The target is a DUF5666 domain-containing protein from an unclassified Brevundimonas.

Target sequence: MTLRFGPAAFAFGAVAVVATAAAAHHGWSSYDAERTMRPTAQVIESSWGSPHGAIVIAIDGQRWDVVLAPVTRMQTRGLAQADIAVGRTVTVEGYPRRDGTREIRAERIIAGDKTVELR

Starting nanobody, numbered sequentially along its chain: QVQLVESGGGVVQPGRSLRLSCAASGSISSIFYMGWYRQAPGKQRELVASILVSDGSTNYADSVKGRFTISRDNSKNTMYLQMNSLKPEDTAVYYCYALALRAYSPQYQSADIYWGQGTQVTVSS

The two are predicted to dock like this:
């Protein structure tokens, strides 16, 4: 199973048409900031690359995508790639998608004794 | 594919012990992490204990520390949960859980999740 950020149909949706895709690049408005989530869970997928880092965490048998930050921002703020390796337990604080997709945009991540601000 | 089969659940009085087993079969060579979750009626599923295959390091929920012990027999591909000093609040369905490594590269890693069917533990007088 490959890592997904939920865009297969969407990106394909080319709906790229979609000026809305550009609006999604501004990011935070598609997430519900009034519903803060703070799960502690195991990393089951981990991507360290452009345009941003990402993980998938397992919450009660459900896969949740987590959007992190650009690698340079994360590195500057003290997050190492190993901190989010598969098998590591992390706490993510962030907001779910308004549309009900199992995806969190993270404001911060807690890995070991580090708290790294991502916004 | 990996199959996980739990056994050892039952009905016991408070203060007694049970030992749960989880036998793994199938494509088990890529399993790197195993554990136990439990779900009581009306509650969310919660991690109870876990064990890392590579070095045997363990982790426990605070509510079970000192009472429960997770262990693994590598030669039989079987994980155990010894549950001592059982309390009514330990009543739940207990699920075996495993992570199997699927992909690993410098920029990308992924694992598959496997669950057992669950075994009921009931602690009541």
């Amino acid at each position: 199973m490959t890592l997904r950020f939920g865009p297969a149909a969407f990106a394909f949706g080319a709906v790229a048409v979609v000026a809305t895709a550009a609006a999604a690049h501004h990011g935070w408005s598609s997430y519900d900031a009034e519903r803060t989530m703070r799960p502690t869970a195991q990393v089951i997928e981990s991507s360290w690359g452009s345009p941003h880092g990402a993980i998938v965490i397992a919450i009660d048998g459900q896969r949740w995508d987590v959007v992190l930050a650009p690698v340079t921002r994360m590195q500057t703020r003290g997050l190492a790639q190993a901190d989010i390796a598969v098998g590591r337990t992390v706490t993510v604080e962030g907001y779910p998608r308004r549309d009900g997709t199992r995806e969190i945009r993270a404001e911060r991540i807690i890995a070991g004794d580090k708290t790294v601000e991502l916004r | 594919q990996v199959q996980l089969v739990e056994s050892g659940g039952g009905v016991v009085q408070p203060g007694r012990s049970l030992r749960l087993s989880c036998a793994a079969s199938g494509s088990i060579s890529s399993i790197f992490y195993m554990g136990w979750y439990r779900q009581a009626p009306g509650k969310q599923r919660e991690l109870v204990a876990s064990i890392l295959v590579s070095d045997g390091s363990t982790n426990y929920a605070d509510s079970v520390k000192g009472r429960f012990t997770i262990s693994r027999d590598n030669s039989k591909n079987t994980m155990y949960l010894q549950m001592n000093s059982l309390k009514p609040e330990d009543t739940a369905v207990y699920y075996c859980y495993a992570l199997a490594l699927r992909a690993y590269s410098p920029q990308y890693q992924s694992a598959d999740i496997y669950w057992g069917q669950g075994t009921q533990v009931t602690v009541s007088s």

All structures and binding changes here are computed predictions, not measurements.

## Variant 1

Is the binder mutation F32→W a gain, a loss or neutral for binding? A large predicted gain, and it becomes the baseline.

F32, in CDR1, rests against target V86 and G87, yet the larger tryptophan has no stable contact. Instead the binder shifts: its Y33 meets target G87, and its Q44 and R45 reach target D60. The benefit may come from this repositioning.

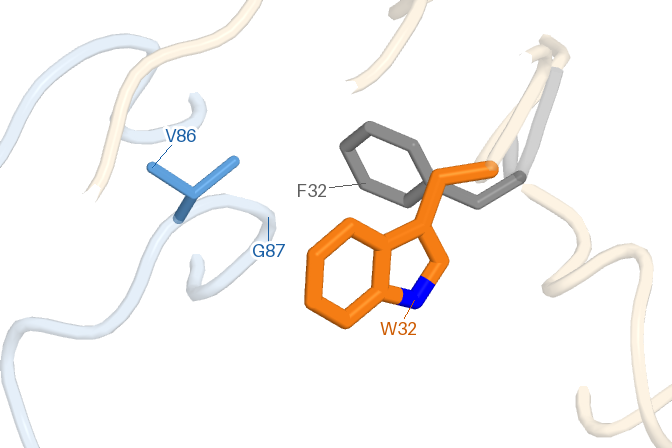
F32→W, with the old side chain gray, the new one orange and target V86 and G87 blue. The close-ups each come from a single predicted structure, whose polar contacts are dashed; a bond that most other predictions lack is treated as absent in the text.

## Variant 2

If S50→T/L99→Y/P106→R/I113→V were the only difference from the baseline, would binding stay the same? No, it is predicted to fall sharply.

In the baseline, CDR3 residues L99 and I113 lie against target Q42 and I44, and the P106 backbone hydrogen-bonds to target Q81. The variant cannot be placed reliably. Disturbed packing is plausible, but no single mutation can be blamed.

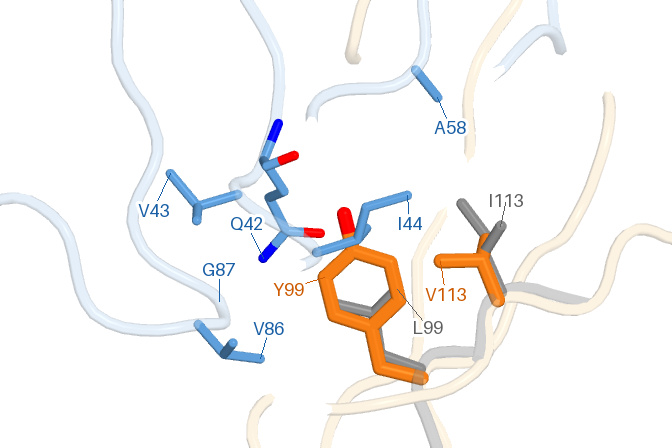
L99→Y/I113→V laid onto the baseline pose, near target Q42 and I44.

## Variant 3

What would you expect from S50→D/Q107→W? Expect much weaker binding.

Binder position 50 still grazes target Q42, and position 107 keeps its backbone hydrogen bond with target W48. The pose moves, however: binder W32 gains target V86, while binder Q44 and W115 lose target D60 and G61. Either the added charge or the added bulk could be responsible.

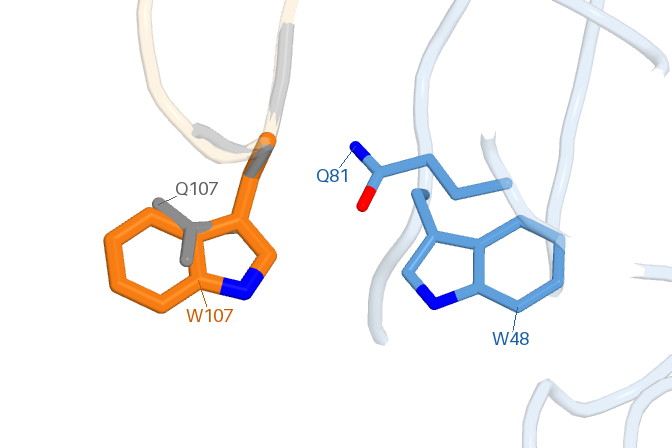
Q107→W beside target W48 and Q81.

## Variant 4

Is the binder worse than the baseline after Y33→N/L99→N? Yes, it is predicted to bind far worse.

Binder Y33 and L99 cover target G87 and Q42. With two smaller, polar asparagines, no dependable pose emerges, perhaps because too much nonpolar surface is lost.

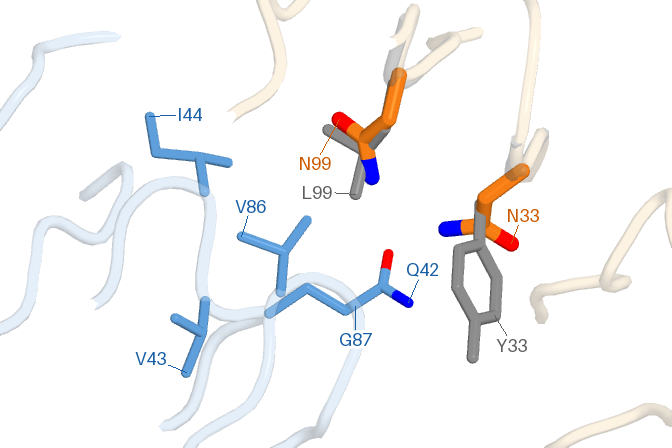
Y33→N/L99→N laid onto the baseline pose, near target Q42 and G87.

## Variant 5

Would you call Y33→A a gain, a loss or neutral? Neutral, by prediction, so the baseline keeps Y33.

Alanine only brushes target Q42 and G87. Binder W32 now engages target V86 and binder L47 meets target T40, while binder L99 and P106 lose their contacts. These changes may cancel out, and the tyrosine ring appears dispensable.

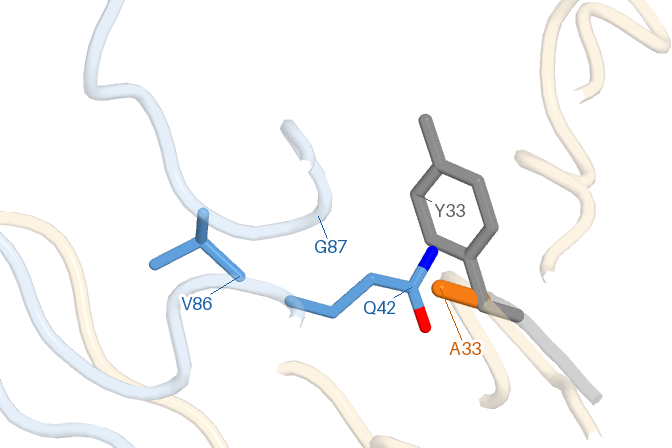
Y33→A beside target Q42, V86 and G87.

## Variant 6

Would binding hold steady with R102→L/Y108→E? No, modelled binding drops steeply.

In CDR3, leucine removes a positive charge near target R63, which ought to help. But binder Y108 hydrogen-bonds to target E45, whereas glutamate bonds to target S47 in a shifted pose. Replacing a partner of that acidic residue with another acid may be the cost, though neither mutation is tried alone.

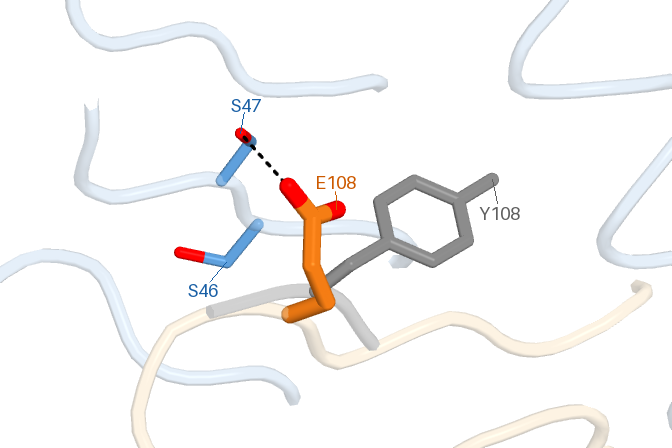
Y108→E near target S46 and S47, with the old binder laid onto the new pose.

## Variant 7

What should happen with Y33→L/L52→R/Q107→G/A111→L? Expect a large loss of binding.

Binder Q107 and A111 pair backbone to backbone with target W48 and I44, while binder L52 has no lasting contact. The variant has no trustworthy pose. Leucine at 111 might crowd the pairing with the target strand, but the accompanying mutations leave this uncertain.

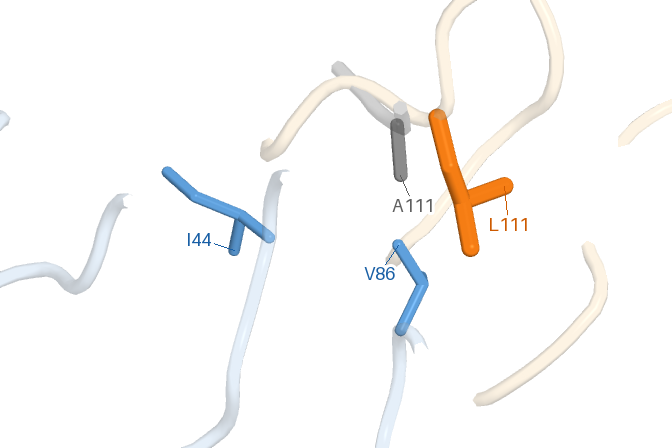
A111→L laid onto the baseline pose, near target I44 and V86.

## Variant 8

Does R102→H/A111→V make a worse binder? Yes, a much worse one in the prediction.

Histidine should ease repulsion from target R63, yet no convincing complex forms. Branched valine may fit poorly where alanine pairs with target I44. Losing R102 could also matter, since variant 6 shares that loss.

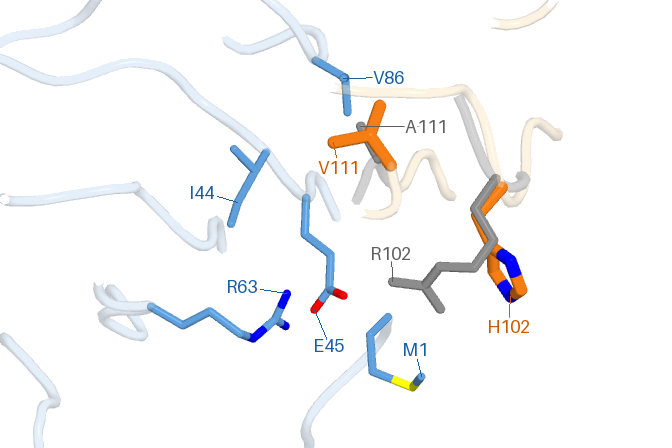
R102→H/A111→V with target I44, E45 and R63.

## Variant 9

Where does S50→D/N59→S/R102→P/Y108→P fall: gain, loss or neutral? It is a large predicted loss.

S50 and N59, in CDR2, only skim target Q42 and T89, but binder Y108 lies against target E45 and S47. Proline restricts the backbone and lacks an amide hydrogen, so two of them could distort CDR3. Without a reliable pose, that remains an inference.

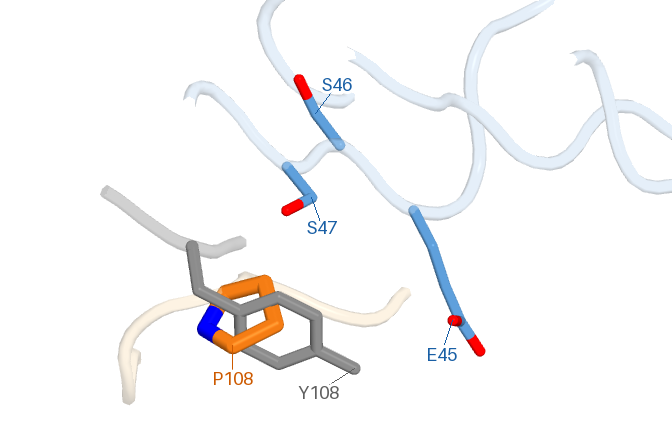
Y108→P beside target E45, S46 and S47.

## Variant 10

If S110→N were the only change, would binding remain the same? No, it is predicted to decrease.

Asparagine keeps serine's contact with target E45 and adds a hydrogen bond to it, and binder R102 no longer sits near target R63. Both look favorable, so the contacts do not explain the loss.

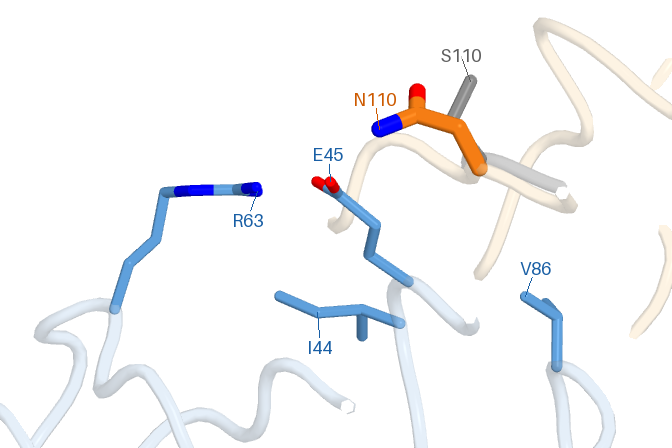
S110→N near target E45 and R63, with the old binder laid onto the new pose.

## Variant 11

What would you expect if Y33→A/Y97→L were applied? Expect stronger binding; both mutations join the baseline.

Leucine gives up the hydrogen bond from binder Y97 to target Q42, while A33 still touches target G87. The binder shifts, its M34 backbone bonding to target Q42 and its W32 to the backbone of target V86. Since Y33→A alone is neutral, Y97→L appears to make the difference in this pairing, perhaps by making room for CDR1 to settle.

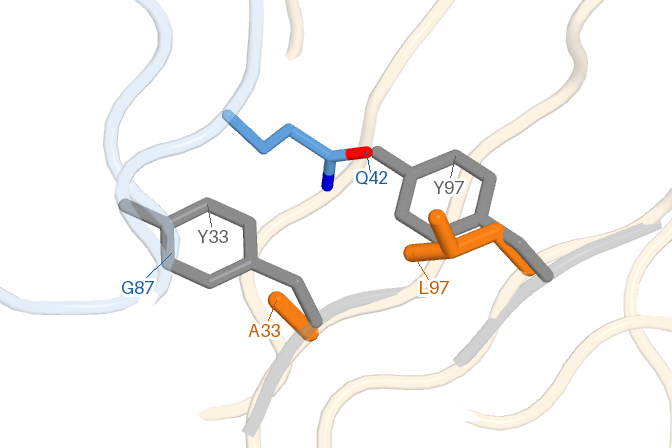
Y33→A/Y97→L near target Q42 and G87, with the old binder laid onto the new pose.

## Variant 12

Is binding worse after G35→H/Q109→A? Yes, computed binding is far worse.

Binder Q109 pairs with the backbone of target S46, lies against target A85 and V86, and hydrogen-bonds to the latter's backbone. Alanine lacks that reach, and histidine adds bulk near target Q42. Either could explain why the variant finds no clear pose.

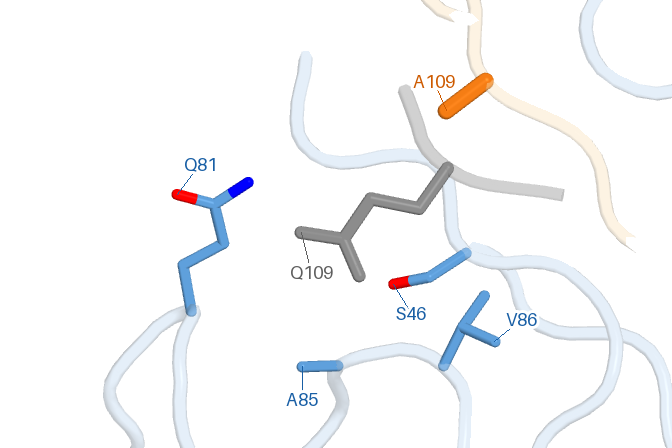
Q109→A laid onto the baseline pose, near target S46, A85 and V86.

## Variant 13

Is L52→V/L101→R/Q107→G/S110→A a gain, a loss or neutral? A predicted gain, and all four mutations enter the baseline.

Binder G107 keeps the backbone bond with target W48, which needs no side chain, and A110 still rests on target E45. Binder R101 has no stable contact. In CDR2, V52 stays against target R88 and S57 gains a hydrogen bond to it, while binder L47 and L99 meet target Q42. These gains may outweigh the hydrogen bonds lost by binder W32 and R45, but no mutation can be credited alone.

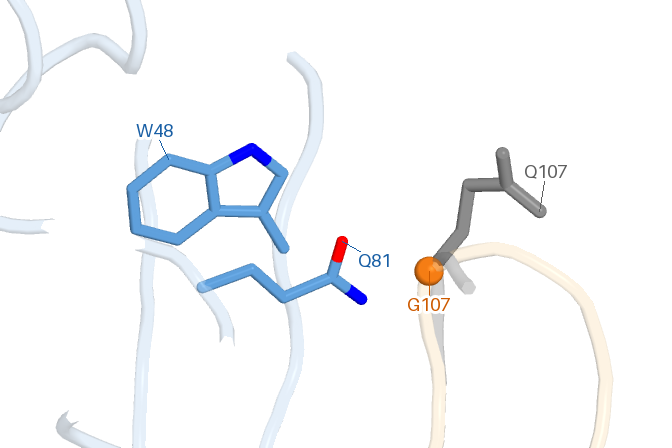
Q107→G beside target W48 and Q81.

## Variant 14

Would I113→D alone leave binding unchanged? No, predicted binding falls sharply.

Binder I113 makes a hydrophobic contact with target I44. Aspartate is charged and costly to bury against a nonpolar side chain, which probably explains why the variant cannot be placed with confidence.

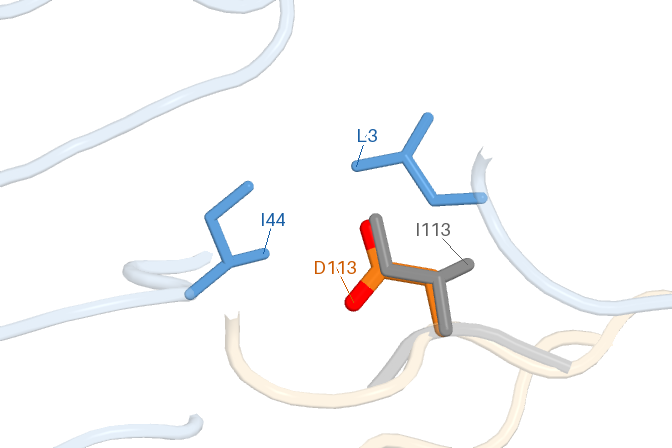
I113→D laid onto the baseline pose, near target L3 and I44.

## Variant 15

What do you expect of A110→G/A111→Y? Expect much weaker binding.

These binder alanines lie along target E45 and I44, and without them no reliable pose appears. Glycine may loosen the backbone, while tyrosine may be too large, consistent with the leucine and valine variants at 111.

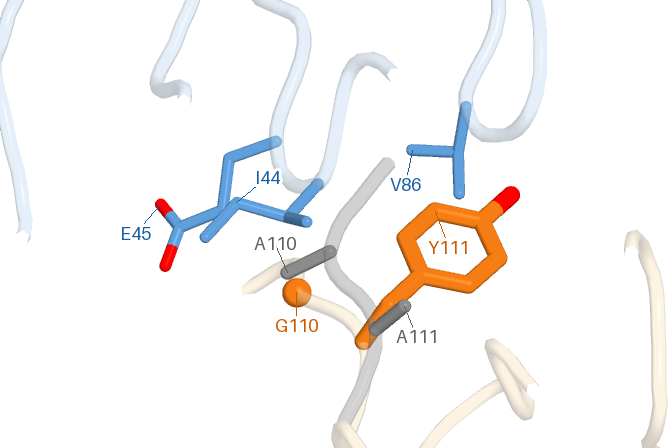
A110→G/A111→Y laid onto the baseline pose, near target I44, E45 and V86.

## What the target wants

The best design is variant 13, carrying F32→W/Y33→A/L52→V/Y97→L/L101→R/Q107→G/S110→A. It is predicted to bind far better than the starting nanobody.

Final sequence: QVQLVESGGGVVQPGRSLRLSCAASGSISSIWAMGWYRQAPGKQRELVASIVVSDGSTNYADSVKGRFTISRDNSKNTMYLQMNSLKPEDTAVYYCLALARRAYSPGYQAADIYWGQGTQVTVSS

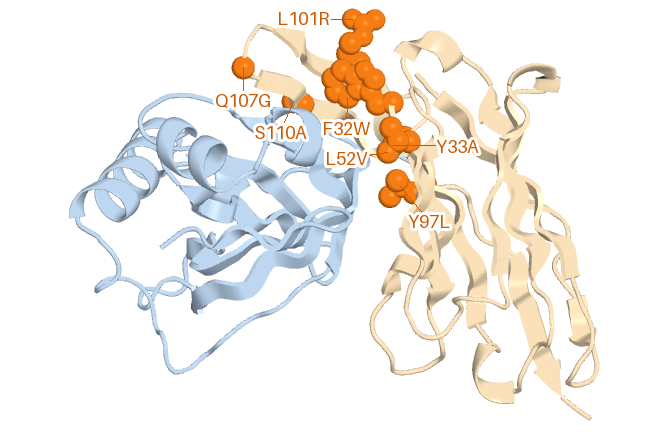
The final complex, with the target pale blue, the binder pale orange and the mutated side chains as orange spheres.

The predictions favor a CDR3 whose backbone at 107, 109 and 111 pairs with target W48, S46 and I44. Along it, they favor tyrosine at 108 for target E45, glutamine at 109 for target A85 and V86, small side chains at 110 and 111, and hydrophobic isoleucine at 113. Glycine suffices at 107. Binder R102 ends in a salt bridge with target E45, despite the like charge nearby.

Elsewhere they favor tryptophan at 32 against target V86, alanine at 33 together with leucine at 97, and leucine at 99 against target Q42 and V86. In CDR2, V52, D55 and S57 meet target R88 with packing, a salt bridge and a hydrogen bond.

They disfavor aspartate at 113 and asparagine at 110, each tried alone. Bulk at 111, aspartate at 50, and replacing binder L99, R102, Y108 or Q109 also look risky, though that evidence comes only from combined mutations.